# Side-chain edits in a minibinder against a Pinibacter DUF1311 protein

A phenylalanine on a helix of the DUF1311 domain-containing protein from Pinibacter marks the site examined here, a surface that combines aromatic and aliphatic side chains with lysine and arginine. The binder is a three-helix design of 93 residues. All structures and binding effects below are computed, and only experiments could confirm them.

Target sequence: MASKRIIVLSAIFYLSFVTLGQTRKVVDSFDIKYQECLDNGRHTFGCAKRYYSQMDSLVNFFYHTIYNSLDTTKQLDFKKDEVEWLNKRDKYFKKTYLSFKKDNPYQEPFTKPKGAEYDAMLMFDKNAKYVRDRVVALAKMLDKINRGTKS

Starting binder: MSLEEQIKAMIEELKALMEEIDEKIDELDENYDDDDEEAKELKRQLFAMIAPIAMAIEQLKGMLENPNIPPEQIEAFLKQVEAMVKAYKEFLQ

Predicted complex (target, then binder):
């Protein structure tokens, strides 16, 4: 089981060969699905949590795609940049978590918090949008790299 | 099957796979606590599949919209996606 999962992850990076137009379309598609989910109104906490997971998946996918395209010196610089972003992300996530806890001191936002689902949805919405900003930045870097290799 | 029909069929298969992954994540969220280490690891691996599947769908849609893509490039991409789908389905079993 575990060894197959490692092999699958390697295959995922092999299939990361994408064009510029498709990175924007994936983000747009998830945005549309998120809004449709919210408009149904039945599971808004689940909508936001799913959207966060989609952005997290994209940011990790784009980071590794870019990292694997760089020479060793540039890989070190890019890794430092990613570590800095992760530290800022963690500070932001702590801030949104503490904002949730201020109004909901006996609840946890990560699984359907009864009576606090709206505030948990807002936390995931904010966190997803923070990650989405990075996804867009990495997509621009990938576009620049792909233009440089195809011209 | 024509290459166009193969692309459309793969898009539908990828959408179904994405739904299966989403359902498994929902099941884990509903049935296991945040501190269950096995469930957390399983969810992390399921989350890692989301972006490649979504990117494959958009790549294939782009191939339907662009008549200038050489058929051999489409065929090579379909083989890569088939391998990915097989691996992910085996993981989900």
């Amino acid at each position: 089981m575990a060894s197959k999962r490692i092999i699958v992850l390697s295959a995922i990076f092999y299939l990361s060969f994408v064009t510029l137009g498709q990175t924007r379309k994936v983000v747009d598609s998830f945005d549309i699905k998120y809004q449709e989910c919210l408009d149904n109104g039945r599971h808004t906490f689940g909508c936001a949590k799913r959207y966060y997971s989609q952005m997290d998946s994209l940011v990790n996918f784009f980071y590794h795609t870019i990292y694997n395209s760089l020479d060793t010196t540039k890989q070190l610089d890019f890794k430092k940049d990613e570590v800095e972003w992760l530290n800022k992300r963690d500070k932001y996530f702590k801030k949104t978590y503490l904002s949730f806890k201020k109004d909901n001191p006996y609840q946890e936002p990560f699984t359907k918090p009864k009576g606090a689902e709206y505030d948990a949805m807002l936390m995931f919405d904010k966190n997803a949008k923070y990650v989405r900003d990075r996804v867009v930045a990495l997509a621009k870097m990938l576009d620049k790299i792909n233009r440089g290799t195809k011209s | 099957m024509s290459l166009e029909e193969q692309i459309k069929a793969m898009i539908e298969e990828l959408k179904a796979l994405m739904e299966e992954i989403d359902e498994k994540i929902d099941e884990l969220d509903e049935n296991y606590d945040d501190d269950d280490e096995e469930a957390k690891e399983l969810k992390r691996q399921l989350f890692a599949m989301i972006a490649p599947i979504a990117m494959a769908i958009e790549q294939l849609k782009g191939m339907l919209e662009n008549p200038n893509i050489p058929p051999e490039q489409i065929e090579a991409f379909l083989k890569q996606v088939e391998a990915m789908v097989k691996a992910y389905k085996e993981f989900l079993q």

In the starting model, binder helix 2 lies against that phenylalanine, F61, and against target F30, while helix 1 forms salt bridges with target R50. Each mutant is made from and compared with the reference, the best design so far.

## F47I/A51M

In binder helix 2, F47 rests on target S53, and A51 on target S57, L58 and F61. Both make backbone hydrogen bonds to S57. Applied to the reference, F47I/A51M is predicted to strongly disfavor binding.

I47 only grazes target R50 and S53. M51 keeps its packing partners, but both hydrogen bonds disappear and the binder shifts. Lost aromatic packing or crowding by methionine could be responsible, and this mutant cannot separate them.

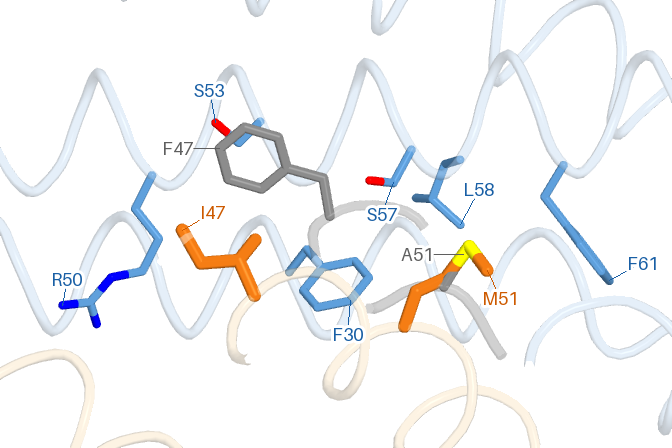
F47I/A51M near target R50, S53, S57, L58 and F61, with old side chains in gray, new ones in orange and target residues in blue. Only one of the repeated predictions is pictured each time, with dashes for its possible hydrogen bonds; a bond that most other predictions lack is treated as absent in the text.

## D34L

Binder loop residue D34 touches target T111. For the D34L mutant, predicted binding is essentially unchanged. Leucine also touches T111, which suggests that this contact does not require a charge.

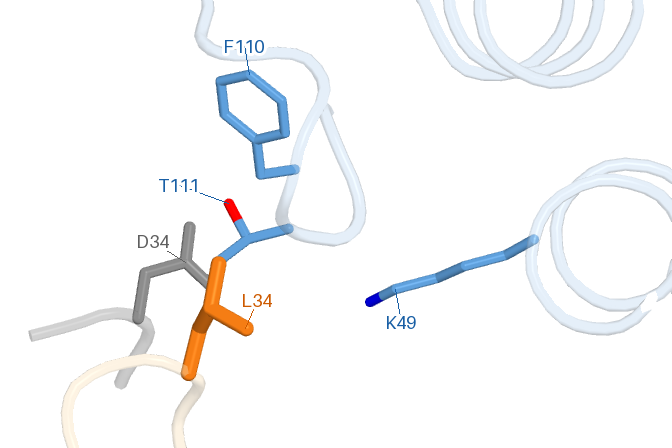
D34L with target K49, F110 and T111.

## Y88W

Y88, in binder helix 3, brushes target V8. The computed result for Y88W is a neutral change. Tryptophan finds no stable partner, and binder F91 leaves target R5, so the larger ring appears to add no useful packing.

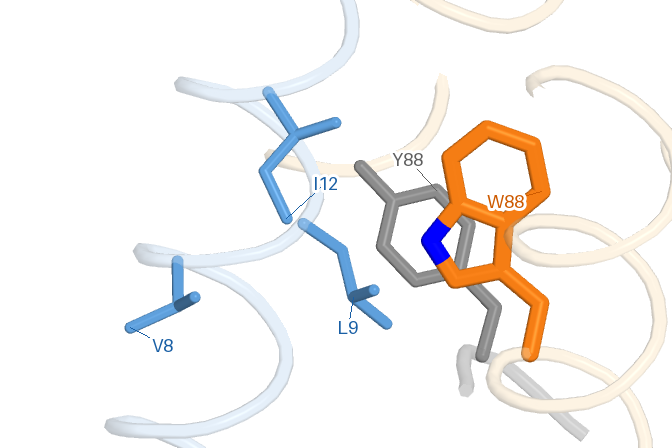
Y88W with target V8, L9 and I12.

## Y88D

The same tyrosine, in marginal contact with target V8, becomes aspartate. In the model, Y88D neither helps nor hurts binding. Aspartate makes no lasting target contact, implying that the tyrosine contributes little.

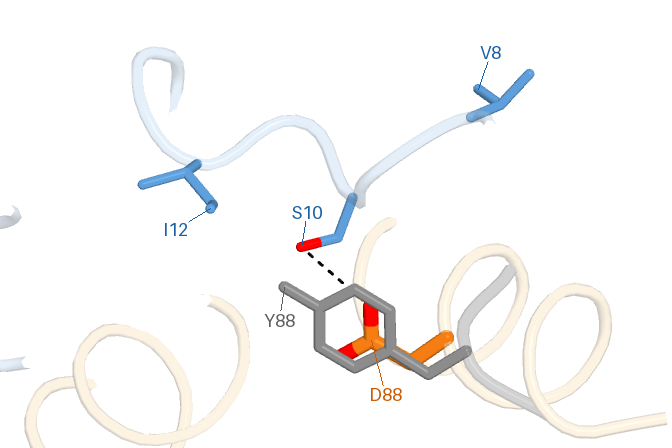
Y88D with target V8, S10 and I12.

## E41A

E41, in binder helix 2, has no persistent contact with the target. After E41A, the binder is expected to gain affinity, and this mutant becomes the reference.

Alanine makes no steady contact either. Elsewhere, binder D34 meets target F110, binder F77 meets target V18, and binder Q80 hydrogen-bonds to the backbone of target S16. Binder I25 loses its packing on target R50, and binder K43 no longer sits near the like-charged target K49. The benefit seems indirect, since local contacts do not explain it.

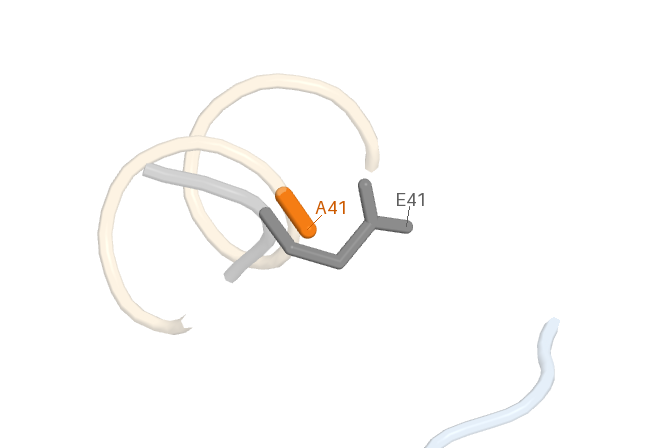
E41A, with no target residue close enough to be drawn.

## A51E

Binder A51 sits against target S57, L58 and F61, with a backbone hydrogen bond to S57. Introducing A51E sharply decreases predicted affinity.

Glutamate touches the same residues, but the hydrogen bond is lost and the binder moves, rearranging its salt bridges to target K49. A long, charged side chain probably fits poorly against this largely nonpolar patch. The methionine-containing mutant also shifts, consistent with limited room at position 51.

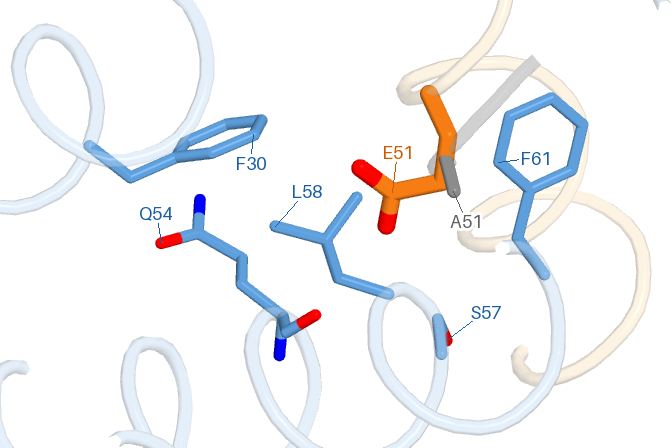
A51E with target F30, Q54, S57, L58 and F61.

## Y88H

In the current reference, binder Y88 lightly touches target F13. Y88H is predicted to favor binding and is carried forward with E41A.

Histidine packs against F13. Target R50 gains a salt bridge from binder D29, which leaves target K49, and packing from binder F47. Binder R44 pairs with target D56. The compact ring may settle where tyrosine does not, although these distant changes could also contribute. Tryptophan and aspartate were modelled without E41A, so their comparison with histidine is imperfect.

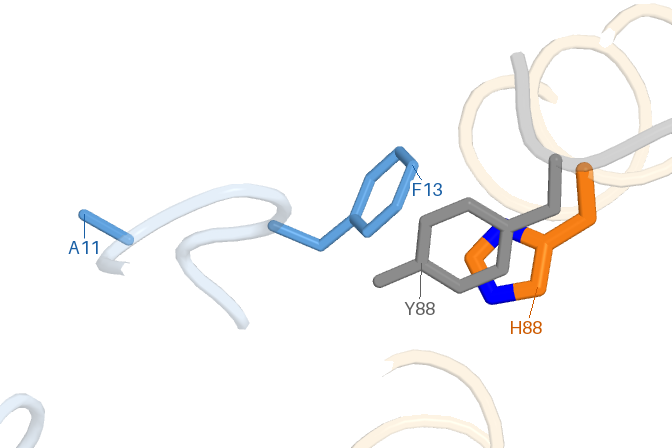
Y88H with target A11 and F13.

## P52A/M55F

In binder helix 2, P52 contacts target F61, while M55 contacts target F17, T23, V26, F61 and F62. For P52A/M55F, modelled binding improves, and both edits join the reference.

A52 retains the F61 contact. F55 lies against target T23, F61, F62 and L142, and binder Q59 gains a hydrogen bond to T23 while losing one to the backbone of target V18. Phenylalanine plausibly suits this aromatic cluster, and removing proline may make the helix more regular. Neither edit is tested alone, so the gain belongs to the pair.

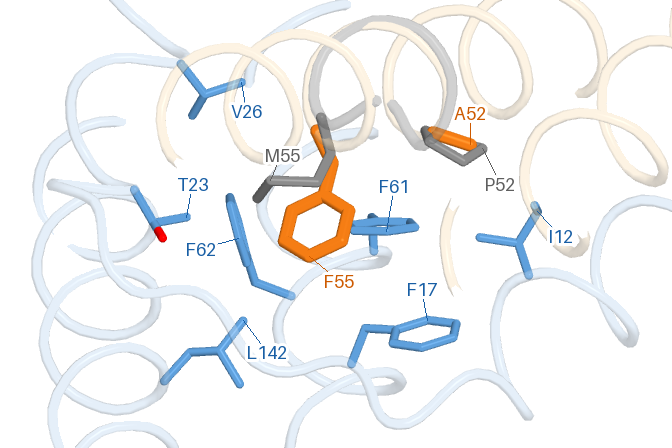
P52A/M55F with target F17, T23, V26, F61, F62 and L142.

## D34E

Binder D34 now forms a salt bridge with target K49 as well as touching T111. The prediction for D34E is a neutral change. Glutamate preserves both interactions, so the loop apparently accommodates its extra length.

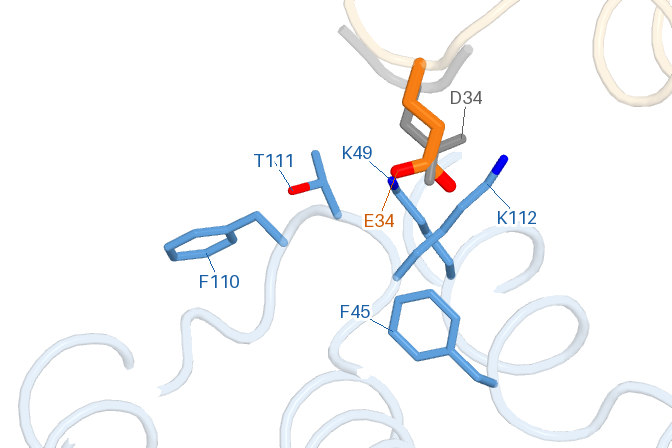
D34E with target F45, K49, F110, T111 and K112.

## I74V

I74, in binder helix 3, makes no sustained target contact. Shortening it to valine neither helps nor hurts computed binding. V74 likewise lacks a partner, as expected for a position outside the interface.

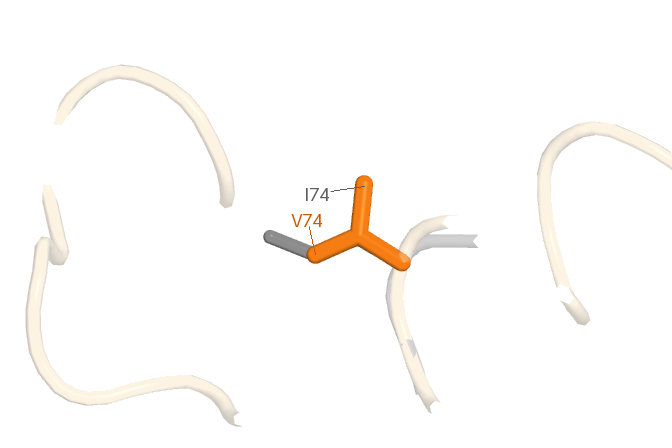
I74V, with no target residue near enough to show.

## F91R

F91, near the end of binder helix 3, leans on target R5. After F91R, expected affinity is on par with the reference. Arginine only skims target R5, I6 and L9, suggesting that the aromatic contact is dispensable.

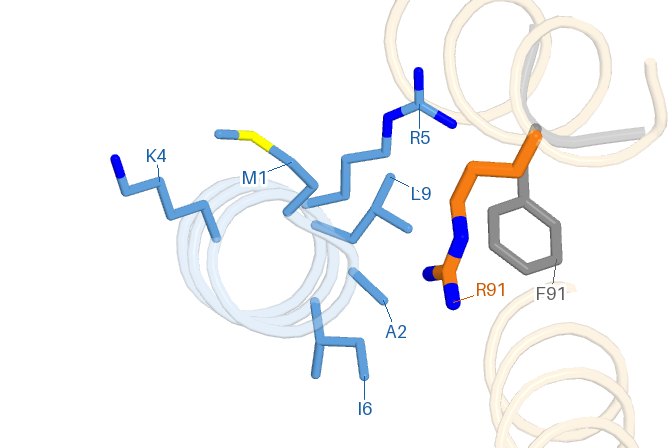
F91R with target K4, R5, I6 and L9.

## L42I

L42, in binder helix 2, makes glancing contact with target R5. Introducing L42I leaves predicted affinity about the same. Isoleucine rests on target M1, an exchange that seems to matter little.

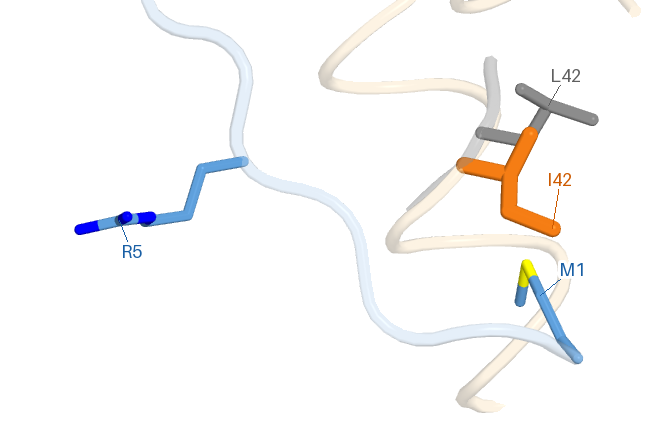
L42I with target M1 and R5.

## F55Y

Binder F55 nestles among target T23, F61, F62 and L142. Applied to the reference, F55Y is binding-neutral in the model. The binder shifts, but tyrosine keeps the same partners. The shared ring probably supplies the packing, with no net benefit from the hydroxyl.

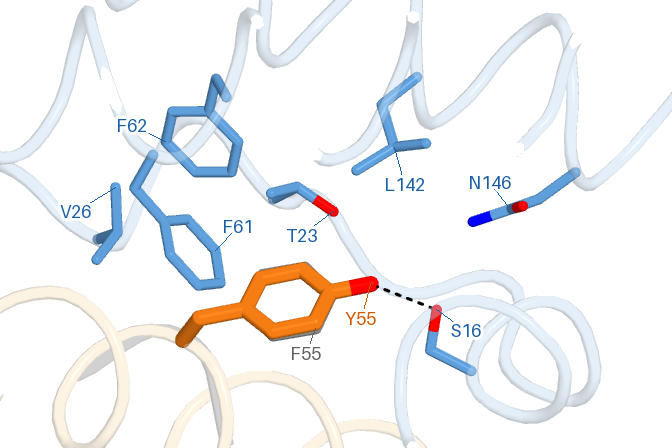
F55Y with target T23, F61, F62, L142 and N146.

## E23D

E23, in binder helix 1, has no regular partner on the target. For E23D, predicted binding stays much the same. Aspartate keeps the charge and also makes no stable contact, which likely explains the tolerance.

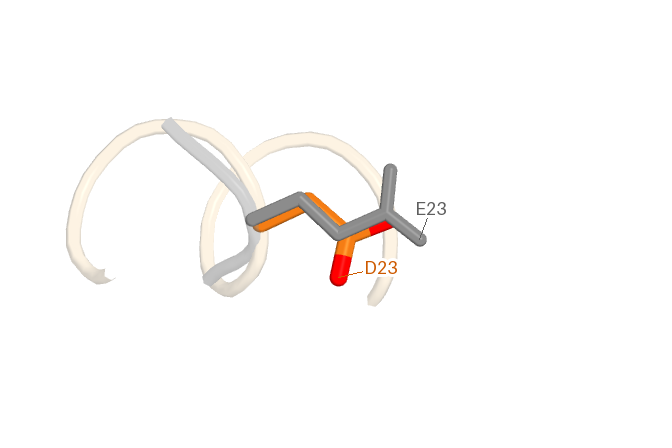
E23D, with no target residue within drawing range.

## A54I

A54, in binder helix 2, lies against target F30. The computed result for A54I is a large setback.

Isoleucine reaches target V26 as well as F30, but binder Q59 loses its hydrogen bonds to target T19 and T23. The branched side chain may be too bulky for this close approach, disturbing polar contacts farther along the helix.

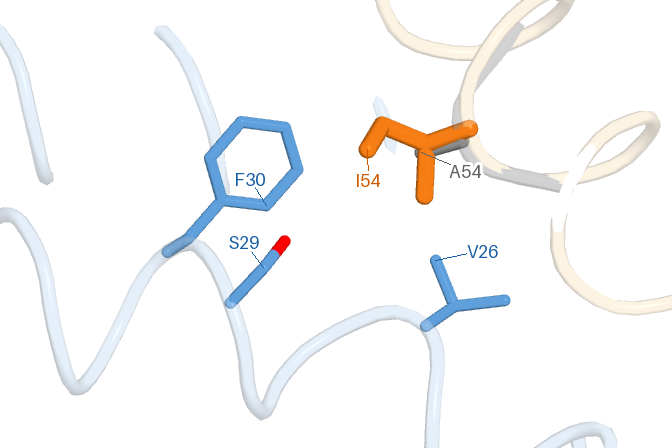
A54I with target V26, S29 and F30.

## F91T

Binder F91, which rests on target R5, becomes threonine. This edit is predicted to neither help nor hurt binding. T91 scarcely reaches target S10, while binder E38 gains a salt bridge with target K4 and binder Q45 a hydrogen bond to the backbone of target I7. As with F91R, the ring appears unnecessary.

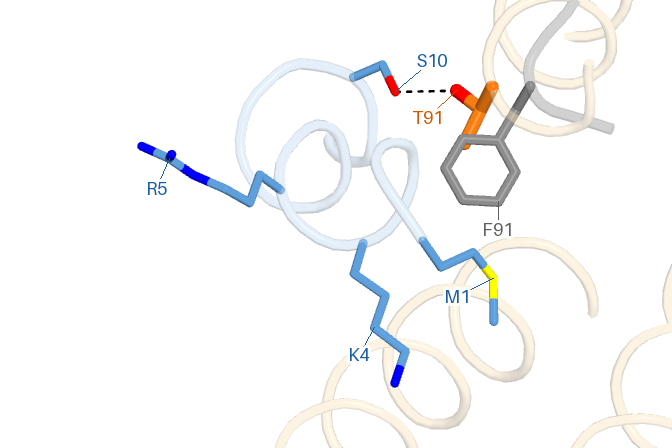
F91T with target M1, K4, R5 and S10.

## The final design and what the predictions favor

The best design carries E41A/P52A/M55F/Y88H. It is predicted to bind far better than the starting binder, and its interface is modelled with confidence.

Final binder: MSLEEQIKAMIEELKALMEEIDEKIDELDENYDDDDEEAKALKRQLFAMIAAIAFAIEQLKGMLENPNIPPEQIEAFLKQVEAMVKAHKEFLQ

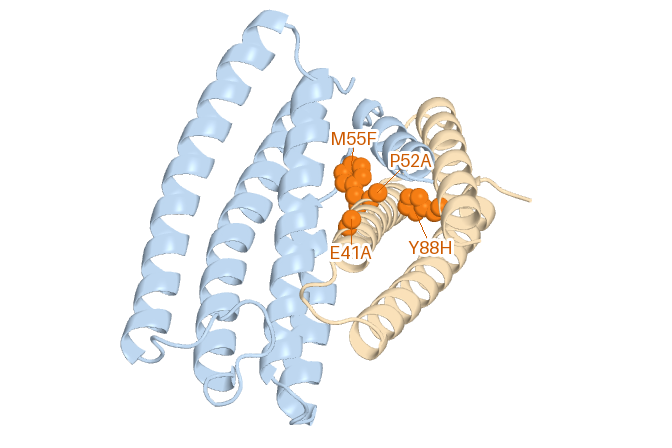
The final complex, with the target in pale blue, the binder in pale orange and the side chains of E41A/P52A/M55F/Y88H as orange spheres.

The predictions favor an interface built on binder helix 2, with large rings flanking small side chains. Binder F47 covers target R50, S53 and Q54, while phenylalanine or tyrosine at 55 meets target F61, F62 and L142. Between them, alanines at 51, 52 and 54 allow close approach to target S57, L58, F61 and F30. The advantage of A52 and F55 is shown only jointly.

Around this core, the favored model pairs binder D26 and D29 with target R50 and either acid at 34 with target K49, while binder Q59 hydrogen-bonds to target T19 and T23. Histidine is favored at binder position 88 and alanine at 41, although neither is a steady contact in the final model. Positions 23, 34, 42, 74 and 91 tolerate the substitutions tried.

The predictions argue chiefly against added bulk where helix 2 lies closest to the target: glutamate at 51, isoleucine at 54, and methionine at 51 combined with loss of the ring at 47.